# Side-chain choices in a minibinder for NarO

The binding site on NarO, a transcriptional regulator from Haloferax volcanii, poses a mixed chemical problem. Its helices and strands present hydrophobic side chains among charged ones, so a binder must cover the first kind while accommodating the second.

Target sequence: MNEGVHGEIHVADPSICRVSEASKETAVESVSRSVGATGDTAAVEFTAPSSAAIDDADEIFHHEQKTIYRVTHSFTEESRCACELIEGHGCPVRHLEADCGAVVLSFVAADLESFRDIVVNLKSAFDGVSLRRLTQSEPDSATGSLVFVDRDELTARQREVLETAHEMGYFEHPREANATEVAAALDINRSTFTEHLSAAQSKLLDTILDV

Starting minibinder, 77 residues: SRAYKYASILLELVVRFAKPESEEEKRELAEAKRRIERLIDQGKYREALEELQRAARRFLPKDAEFNVMGMWKYIQQ

Predicted starting complex, target first:
Amino acid sequence: MNEGVHGEIHVADPSICRVSEASKETAVESVSRSVGATGDTAAVEFTAPSSAAIDDADEIFHHEQKTIYRVTHSFTEESRCACELIEGHGCPVRHLEADCGAVVLSFVAADLESFRDIVVNLKSAFDGVSLRRLTQSEPDSATGSLVFVDRDELTARQREVLETAHEMGYFEHPREANATEVAAALDINRSTFTEHLSAAQSKLLDTILDV
Amino acid sequence: SRAYKYASILLELVVRFAKPESEEEKRELAEAKRRIERLIDQGKYREALEELQRAARRFLPKDAEFNVMGMWKYIQQ
């Protein structure tokens, strides 16, 4: 089963991007993009100061000193913008920011190979492409998630402490046993129980988070 | 095979996005690449991914976040 990959890419020179061009002259906020029903066009909306001089854009909403502008882009051009390239791989652009002529794009690819292919195409089409974030999805398995517990990392005593606490309901809400009761079952004092439990939890967290 | 594939693709991505600025950094990246390739060839995938994470922190832009260890438990099975 393949797991999704979230990527965040910075493109310093996105070339034919109307939003990035606007961002060279004024602050641009709340960028939103949608592809038309036929797939031949995209509409891009963004918020900018009403004083901005944005050519060939529809002013669709005014609030206080800001205006929402809408720009329509036809995909019949020979060159594709970065968003169009990503969407051509079947990945909706989830977030788009523009600042000083550059853009930051985020999307989720179906797997690492798909993400690699998009990266290759972006770097071949645009200059100044850099990776800001790459995060792999956690596994989603129909057969259940495999919980990696490296029992060799825990001492026999730490494992016994965790198992006894679990069996007695120490981790339940509301608790079925408190620390004093679990410690008594283990024939140790409460402070020794707390120390063993803390050490065992730290090892498990280090193992889990180190992935 | 899954671990091999992921580690190999991740190495490719780190190298493609790396921005070494000096001849020393270029040499260090080449050495890291060779070291990671050996670990992959030896089937030492956990070690390879750990080295990949270190290389990403060293050679990618400082504001980049390269979080690939989350899949380790999954690909180890």

At the start, the binder's first helix lies against target L112, E113, F115, R116 and V119. A binder loop, E65 to N67, forms backbone hydrogen bonds with the target strand carrying R132 and L134, and the binder's fourth helix reaches target Q136 and P139.

All structures and binding effects here are computed, with none measured in a laboratory. Each round mutates the binder and compares it with the baseline, the best design so far.

## Round 1: V68L

Problem: Is V68L predicted to help or hurt?

Solution: It helps, and L68 enters the baseline. In the fourth helix, valine has no steady target contact, whereas the longer leucine just reaches target L134. The binder also shifts, bringing its M71 onto L134 and its R2 and Y74 onto target M1. The gain may owe more to this repositioning than to leucine's own light contact.

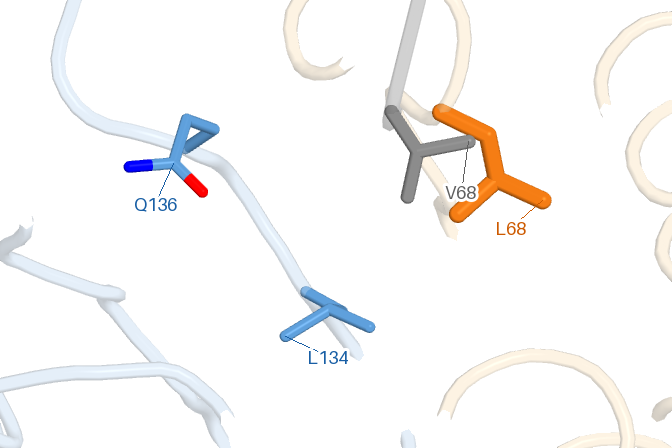
V68L near target L134 and Q136, with the old side chain gray, the new one orange and target residues blue. Throughout, dashed lines are the polar contacts of just the one model drawn; the text follows the consensus of the predictions, so the two can differ.

## Round 2: E12Q

Problem: Where does E12Q stand against the baseline in predicted binding?

Solution: Far behind, so it is discarded. In the first helix, E12 packs against target R116 and forms a salt bridge with it. Glutamine is similar in size but neutral, and the variant has no reliable placement on the target. This suggests that the negative charge matters.

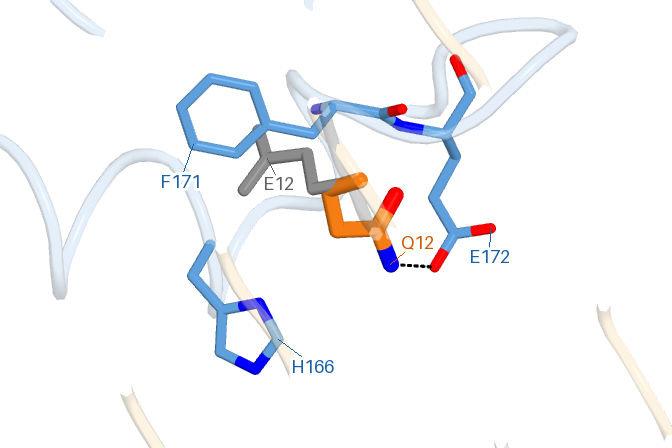
E12Q with target H166, F171 and E172, the old binder superimposed on the new pose.

## Round 3: M71F

Problem: Does M71F weaken predicted binding?

Solution: No, it is predicted to strengthen it, and F71 is kept. Methionine in the fourth helix rests against target L134 and Q136. Phenylalanine retains both and adds target L112, so its broad ring probably fills the hydrophobic space between target helix and strand better. Elsewhere, binder Y74 gains target N2, while binder R2 leaves target M1.

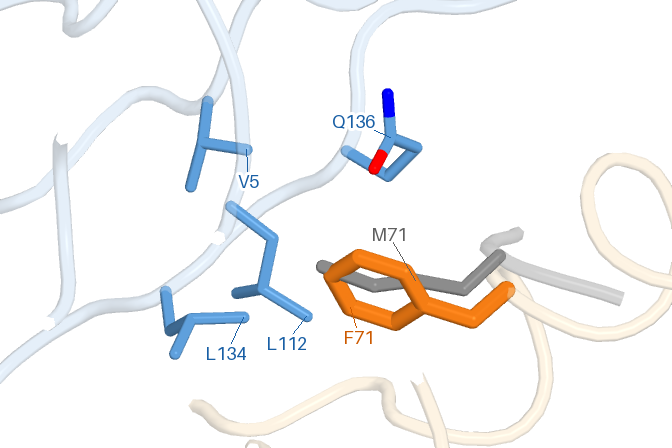
M71F among target V5, L112, L134 and Q136.

## Round 4: E12Q

Problem: With F71 in place, does E12Q improve predicted affinity?

Solution: No, predicted affinity drops sharply, and E12 stays. Removing the charge that pairs with target R116 again leaves the binding arrangement uncertain. The added packing at binder position 71 apparently cannot compensate.

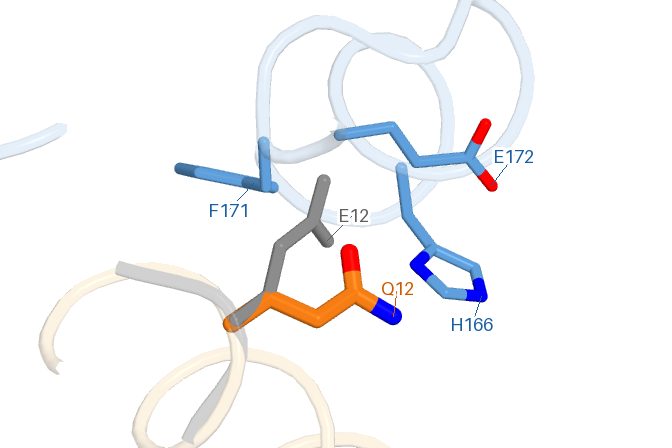
E12Q with the old binder overlaid on the new pose, showing target H166, F171 and E172.

## Round 5: L10V

Problem: Should L10V be expected to help or hurt?

Solution: It hurts in the prediction, so L10 remains. Leucine in the first helix packs against target L112, which the shorter valine only grazes. Binder F71 also loses L112. New contacts appear, including a salt bridge from binder R54 to target D152, but poorer coverage of L112 seems to outweigh them.

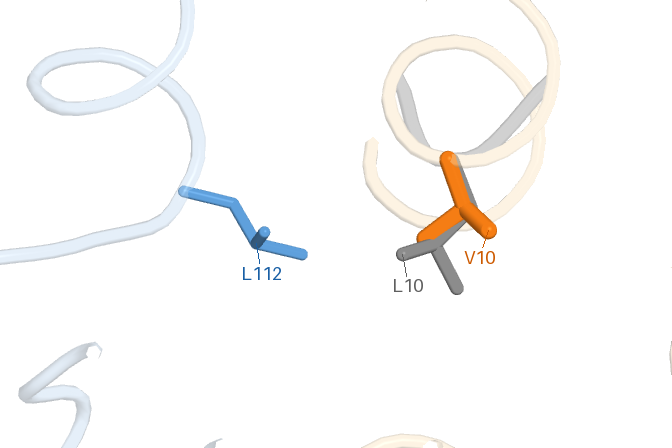
L10V beside target L112, with the old binder superimposed on the new pose.

## Round 6: E12S

Problem: Where does E12S rank against the baseline in modelled binding?

Solution: Far behind, and the baseline holds. Serine has neither the reach nor the charge that glutamate uses to engage target R116, and no dependable pose emerges. As with glutamine, polarity alone appears insufficient.

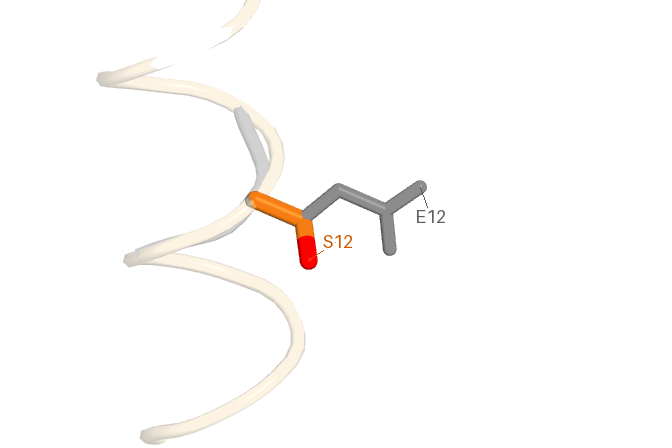
E12S with the old binder overlaid on the new pose and no target residue near enough to draw.

## Round 7: E12D and K73P

Problem: Do E12D and K73P together weaken computed binding?

Solution: No, computed binding strengthens, and both are carried forward. Aspartate keeps the negative charge, although here it only brushes target R116 and V120 in place of glutamate's salt bridge. In the fourth helix, proline packs against target P139, which lysine scarcely reaches, plausibly giving a compact nonpolar contact between rings. Binder R16 also gains target K123. Neither mutation is tested alone, so the credit cannot be assigned.

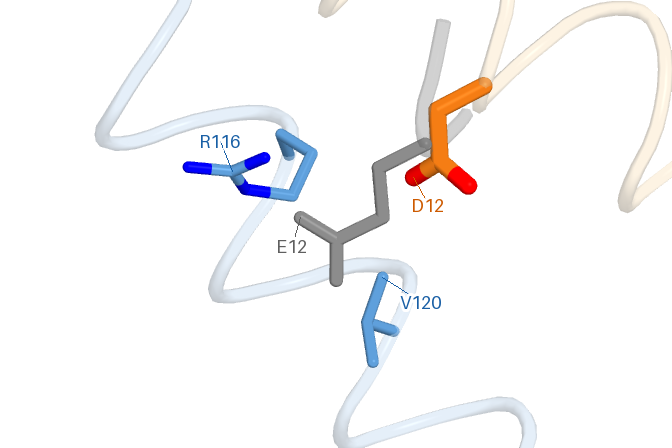
E12D beside target R116 and V120.

## Round 8: A64D

Problem: Does A64D improve the expected affinity?

Solution: No, expected affinity drops, and A64 stays. This loop alanine lies against target R132, and aspartate keeps the contact while adding a salt bridge. However, binder F66 loses target L134 and binder F71 loses target V5. The new charge pair may be worth less than the hydrophobic packing given up.

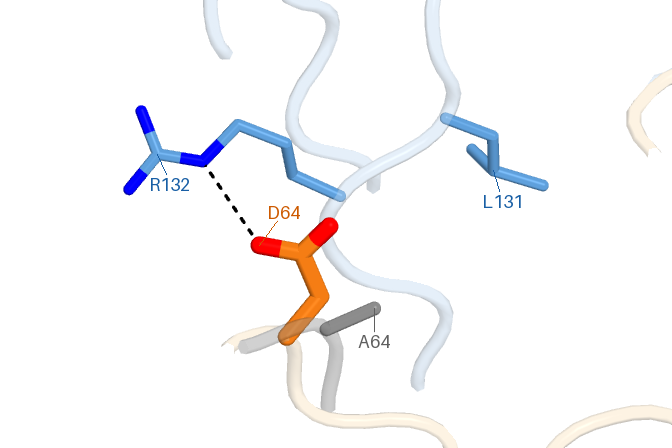
A64D next to target L131 and R132.

## Round 9: Y74S

Problem: Does Y74S help or hurt in the prediction?

Solution: Neither, so the baseline is unchanged. Tyrosine in the fourth helix hydrogen-bonds to the backbone of target N2 and S137 and packs against target E3, Q136, S137 and P139. Serine merely skims Q136. Tyrosine's contacts may contribute little, or a new salt bridge from binder D63 to target R132 may offset their loss.

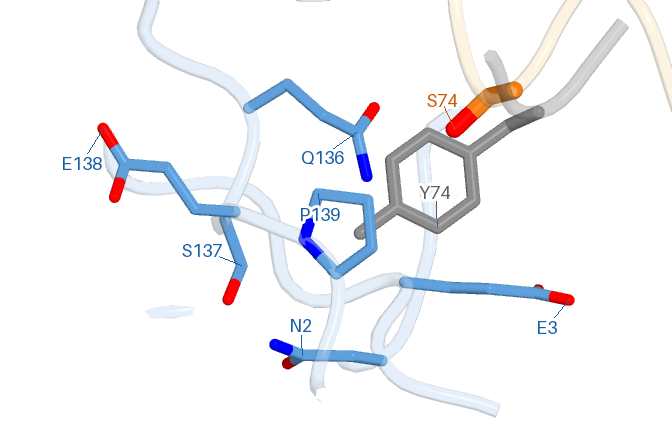
Y74S with target N2, E3 and Q136 through P139.

## Round 10: A64V and G70P

Problem: Where does the variant with A64V and G70P stand in predicted binding?

Solution: Behind the baseline, and neither mutation is kept. Valine trades alanine's contact with target R132 for target L131, while proline packs against target Q136, which glycine hardly meets. Binder R16 loses target V120 and K123, and binder F17 loses target V129. A branched residue in the loop or a rigid one in the fourth helix could disturb the fit, but their effects cannot be separated.

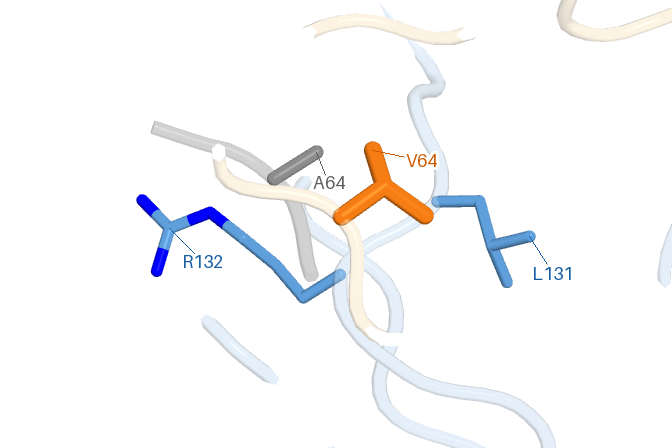
A64V next to target L131 and R132.

## Round 11: N67T

Problem: Does N67T weaken modelled binding?

Solution: No, modelled binding looks unaffected, and N67 remains. Threonine preserves the loop's backbone hydrogen bond with target L134 and adds one from its side chain to that backbone. Binder E50 gains a salt bridge with target R151, while binder E65 loses one with target R133. These changes may roughly cancel.

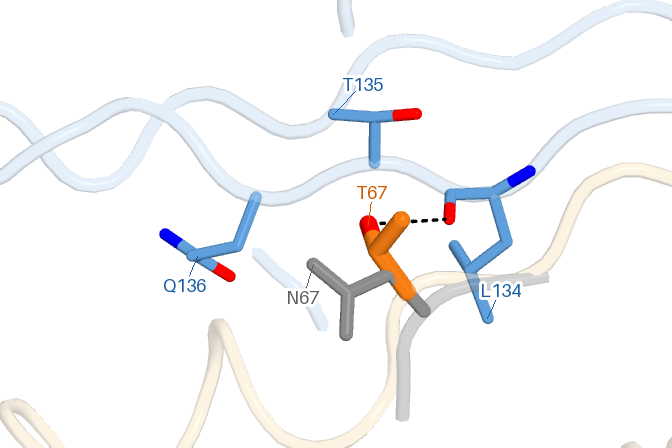
N67T alongside target L134, T135 and Q136.

## Round 12: Y6L

Problem: Does Y6L improve computed affinity?

Solution: No, computed affinity falls steeply, so Y6 stays. Tyrosine in the first helix lies against target L112, with which leucine makes only glancing contact. Binder L13 also loses target F115, and binder R16 loses target V120 and K123. The larger side chain may help seat the whole helix.

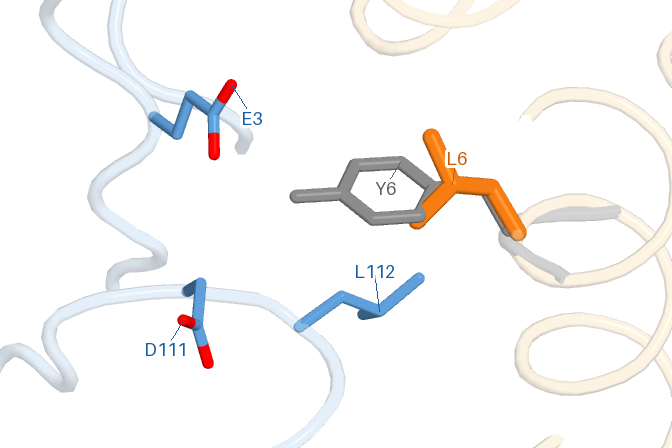
Y6L near target E3, D111 and L112.

## Round 13: Y74I

Problem: Is Y74I expected to help or hurt?

Solution: It helps slightly in the prediction, and I74 joins the baseline. Isoleucine keeps the packing against target Q136 but gives up tyrosine's other contacts, including its hydrogen bonds. Together with Y74S, this suggests that those interactions are dispensable. The contacts do not explain the small gain.

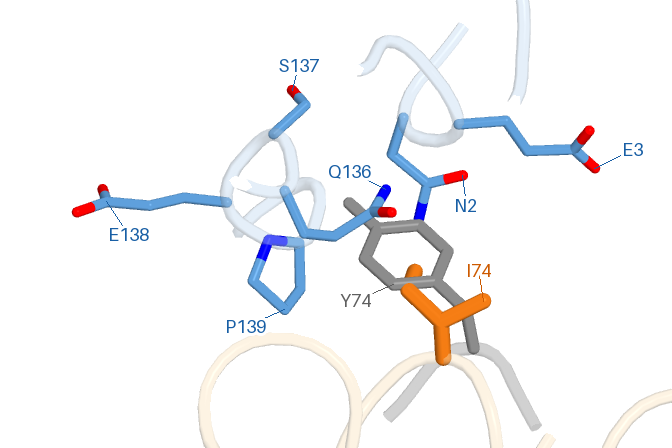
Y74I with target N2, E3 and Q136 through P139.

## Round 14: Y6F

Problem: How does Y6F compare with the baseline in predicted binding?

Solution: It falls behind and is set aside. Phenylalanine still packs against target L112, but binder L13, F71 and P73 lose target F115, L134 and P139, respectively. An aromatic ring alone seems insufficient, although the baseline contacts reveal no specific role for tyrosine's hydroxyl.

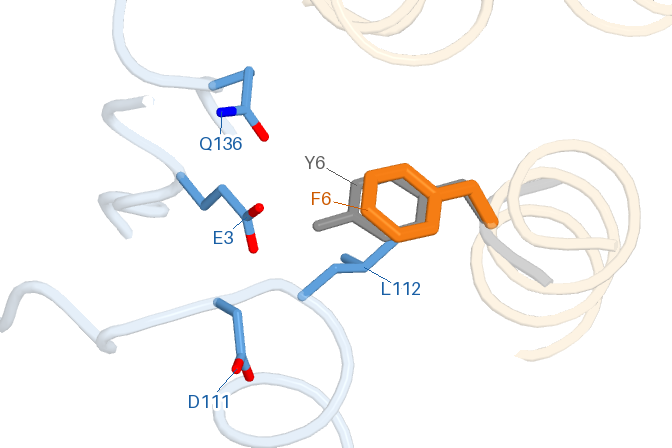
Y6F near target E3, D111, L112 and Q136.

## Round 15: F71Y

Problem: Does F71Y weaken predicted binding?

Solution: Yes, predicted binding is much weaker, and F71 stays. In this baseline, phenylalanine contacts target V5, L112, L134 and Q136. Tyrosine loses V5 and L134, and binder N67 loses its backbone hydrogen bond with L134. A hydroxyl is costly to bury without a partner, so it probably suits this largely hydrophobic patch poorly.

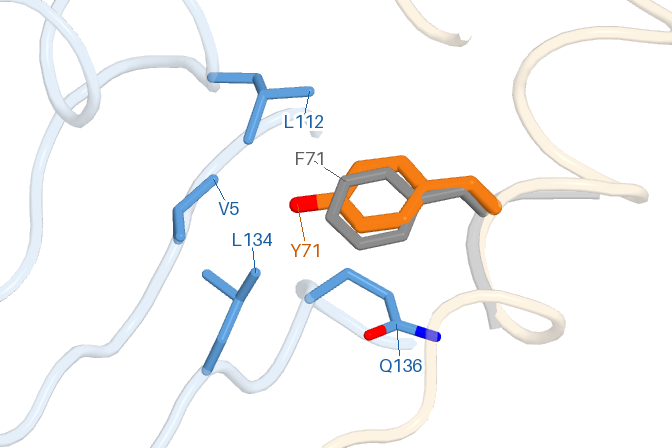
F71Y among target V5, L112, L134 and Q136, with the old binder superimposed on the new pose.

## Round 16: D63R

Problem: Does D63R improve modelled affinity?

Solution: No, modelled affinity is about steady, and D63 remains. The loop aspartate has only marginal contact with target R132, and arginine puts a like charge near it. Flexible side chains and surrounding water may soften the repulsion.

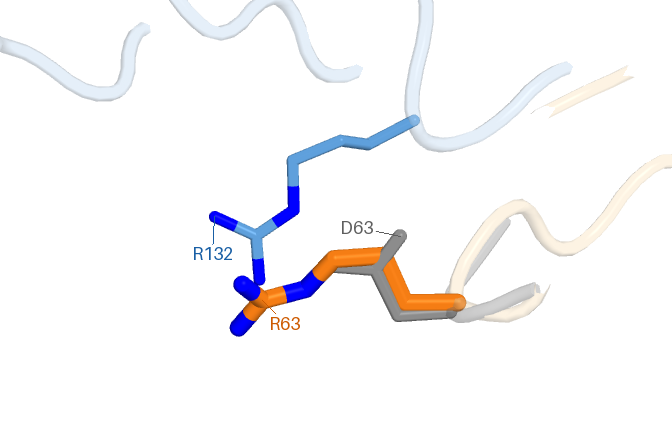
D63R beside target R132.

## Round 17: N67D and G70F

Problem: Are N67D and G70F together predicted to help or hurt?

Solution: They hurt greatly, and neither is kept. In the baseline, N67 pairs with the backbone of target L134 and G70 lightly meets target Q136. The variant cannot be placed with confidence. Added charge, added bulk or both could be responsible.

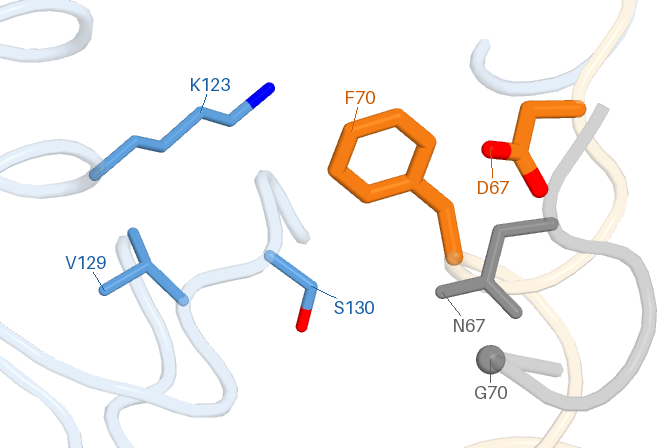
G70F and N67D with target K123, V129 and S130, the old binder overlaid on the new pose.

## The best design and what NarO favors

The best design is that of round 13, carrying E12D, V68L, M71F, K73P and Y74I. It ranks far above the start in predicted binding, and its interface is modelled with confidence.

Final sequence: SRAYKYASILLDLVVRFAKPESEEEKRELAEAKRRIERLIDQGKYREALEELQRAARRFLPKDAEFNLMGFWPIIQQ

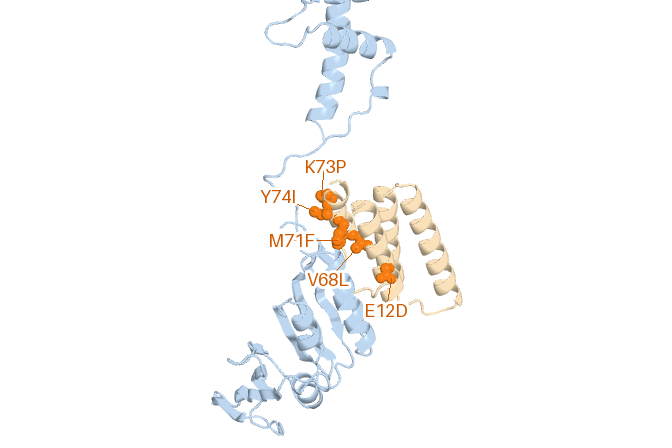
The final complex, with the target pale blue, the binder pale orange and side chains that differ from the start as orange spheres.

The predictions favor close hydrophobic packing around target L112 and L134. On the binder, that means tyrosine at 6, leucine at 10 and 68, and phenylalanine at 71. Binder I9, L13, F17 and F66 extend this surface, although no round tests them.

They also favor an acidic residue at binder position 12, facing target R116, and D12 forms that salt bridge in the final model. Binder E65 and N67 hold the target strand through their backbones. Proline at binder position 73 is supported only together with D12. Binder positions 63 and 74 appear tolerant, with a slight preference for isoleucine at 74, and position 67 accepts threonine.

The predictions argue against neutralizing binder position 12, trimming the side chains at 6 or 10, adding a hydroxyl at 71 or placing aspartate at 64. They also disfavor A64V with G70P, and N67D with G70F. At this site, an extra salt bridge seems a poor trade for lost hydrophobic packing.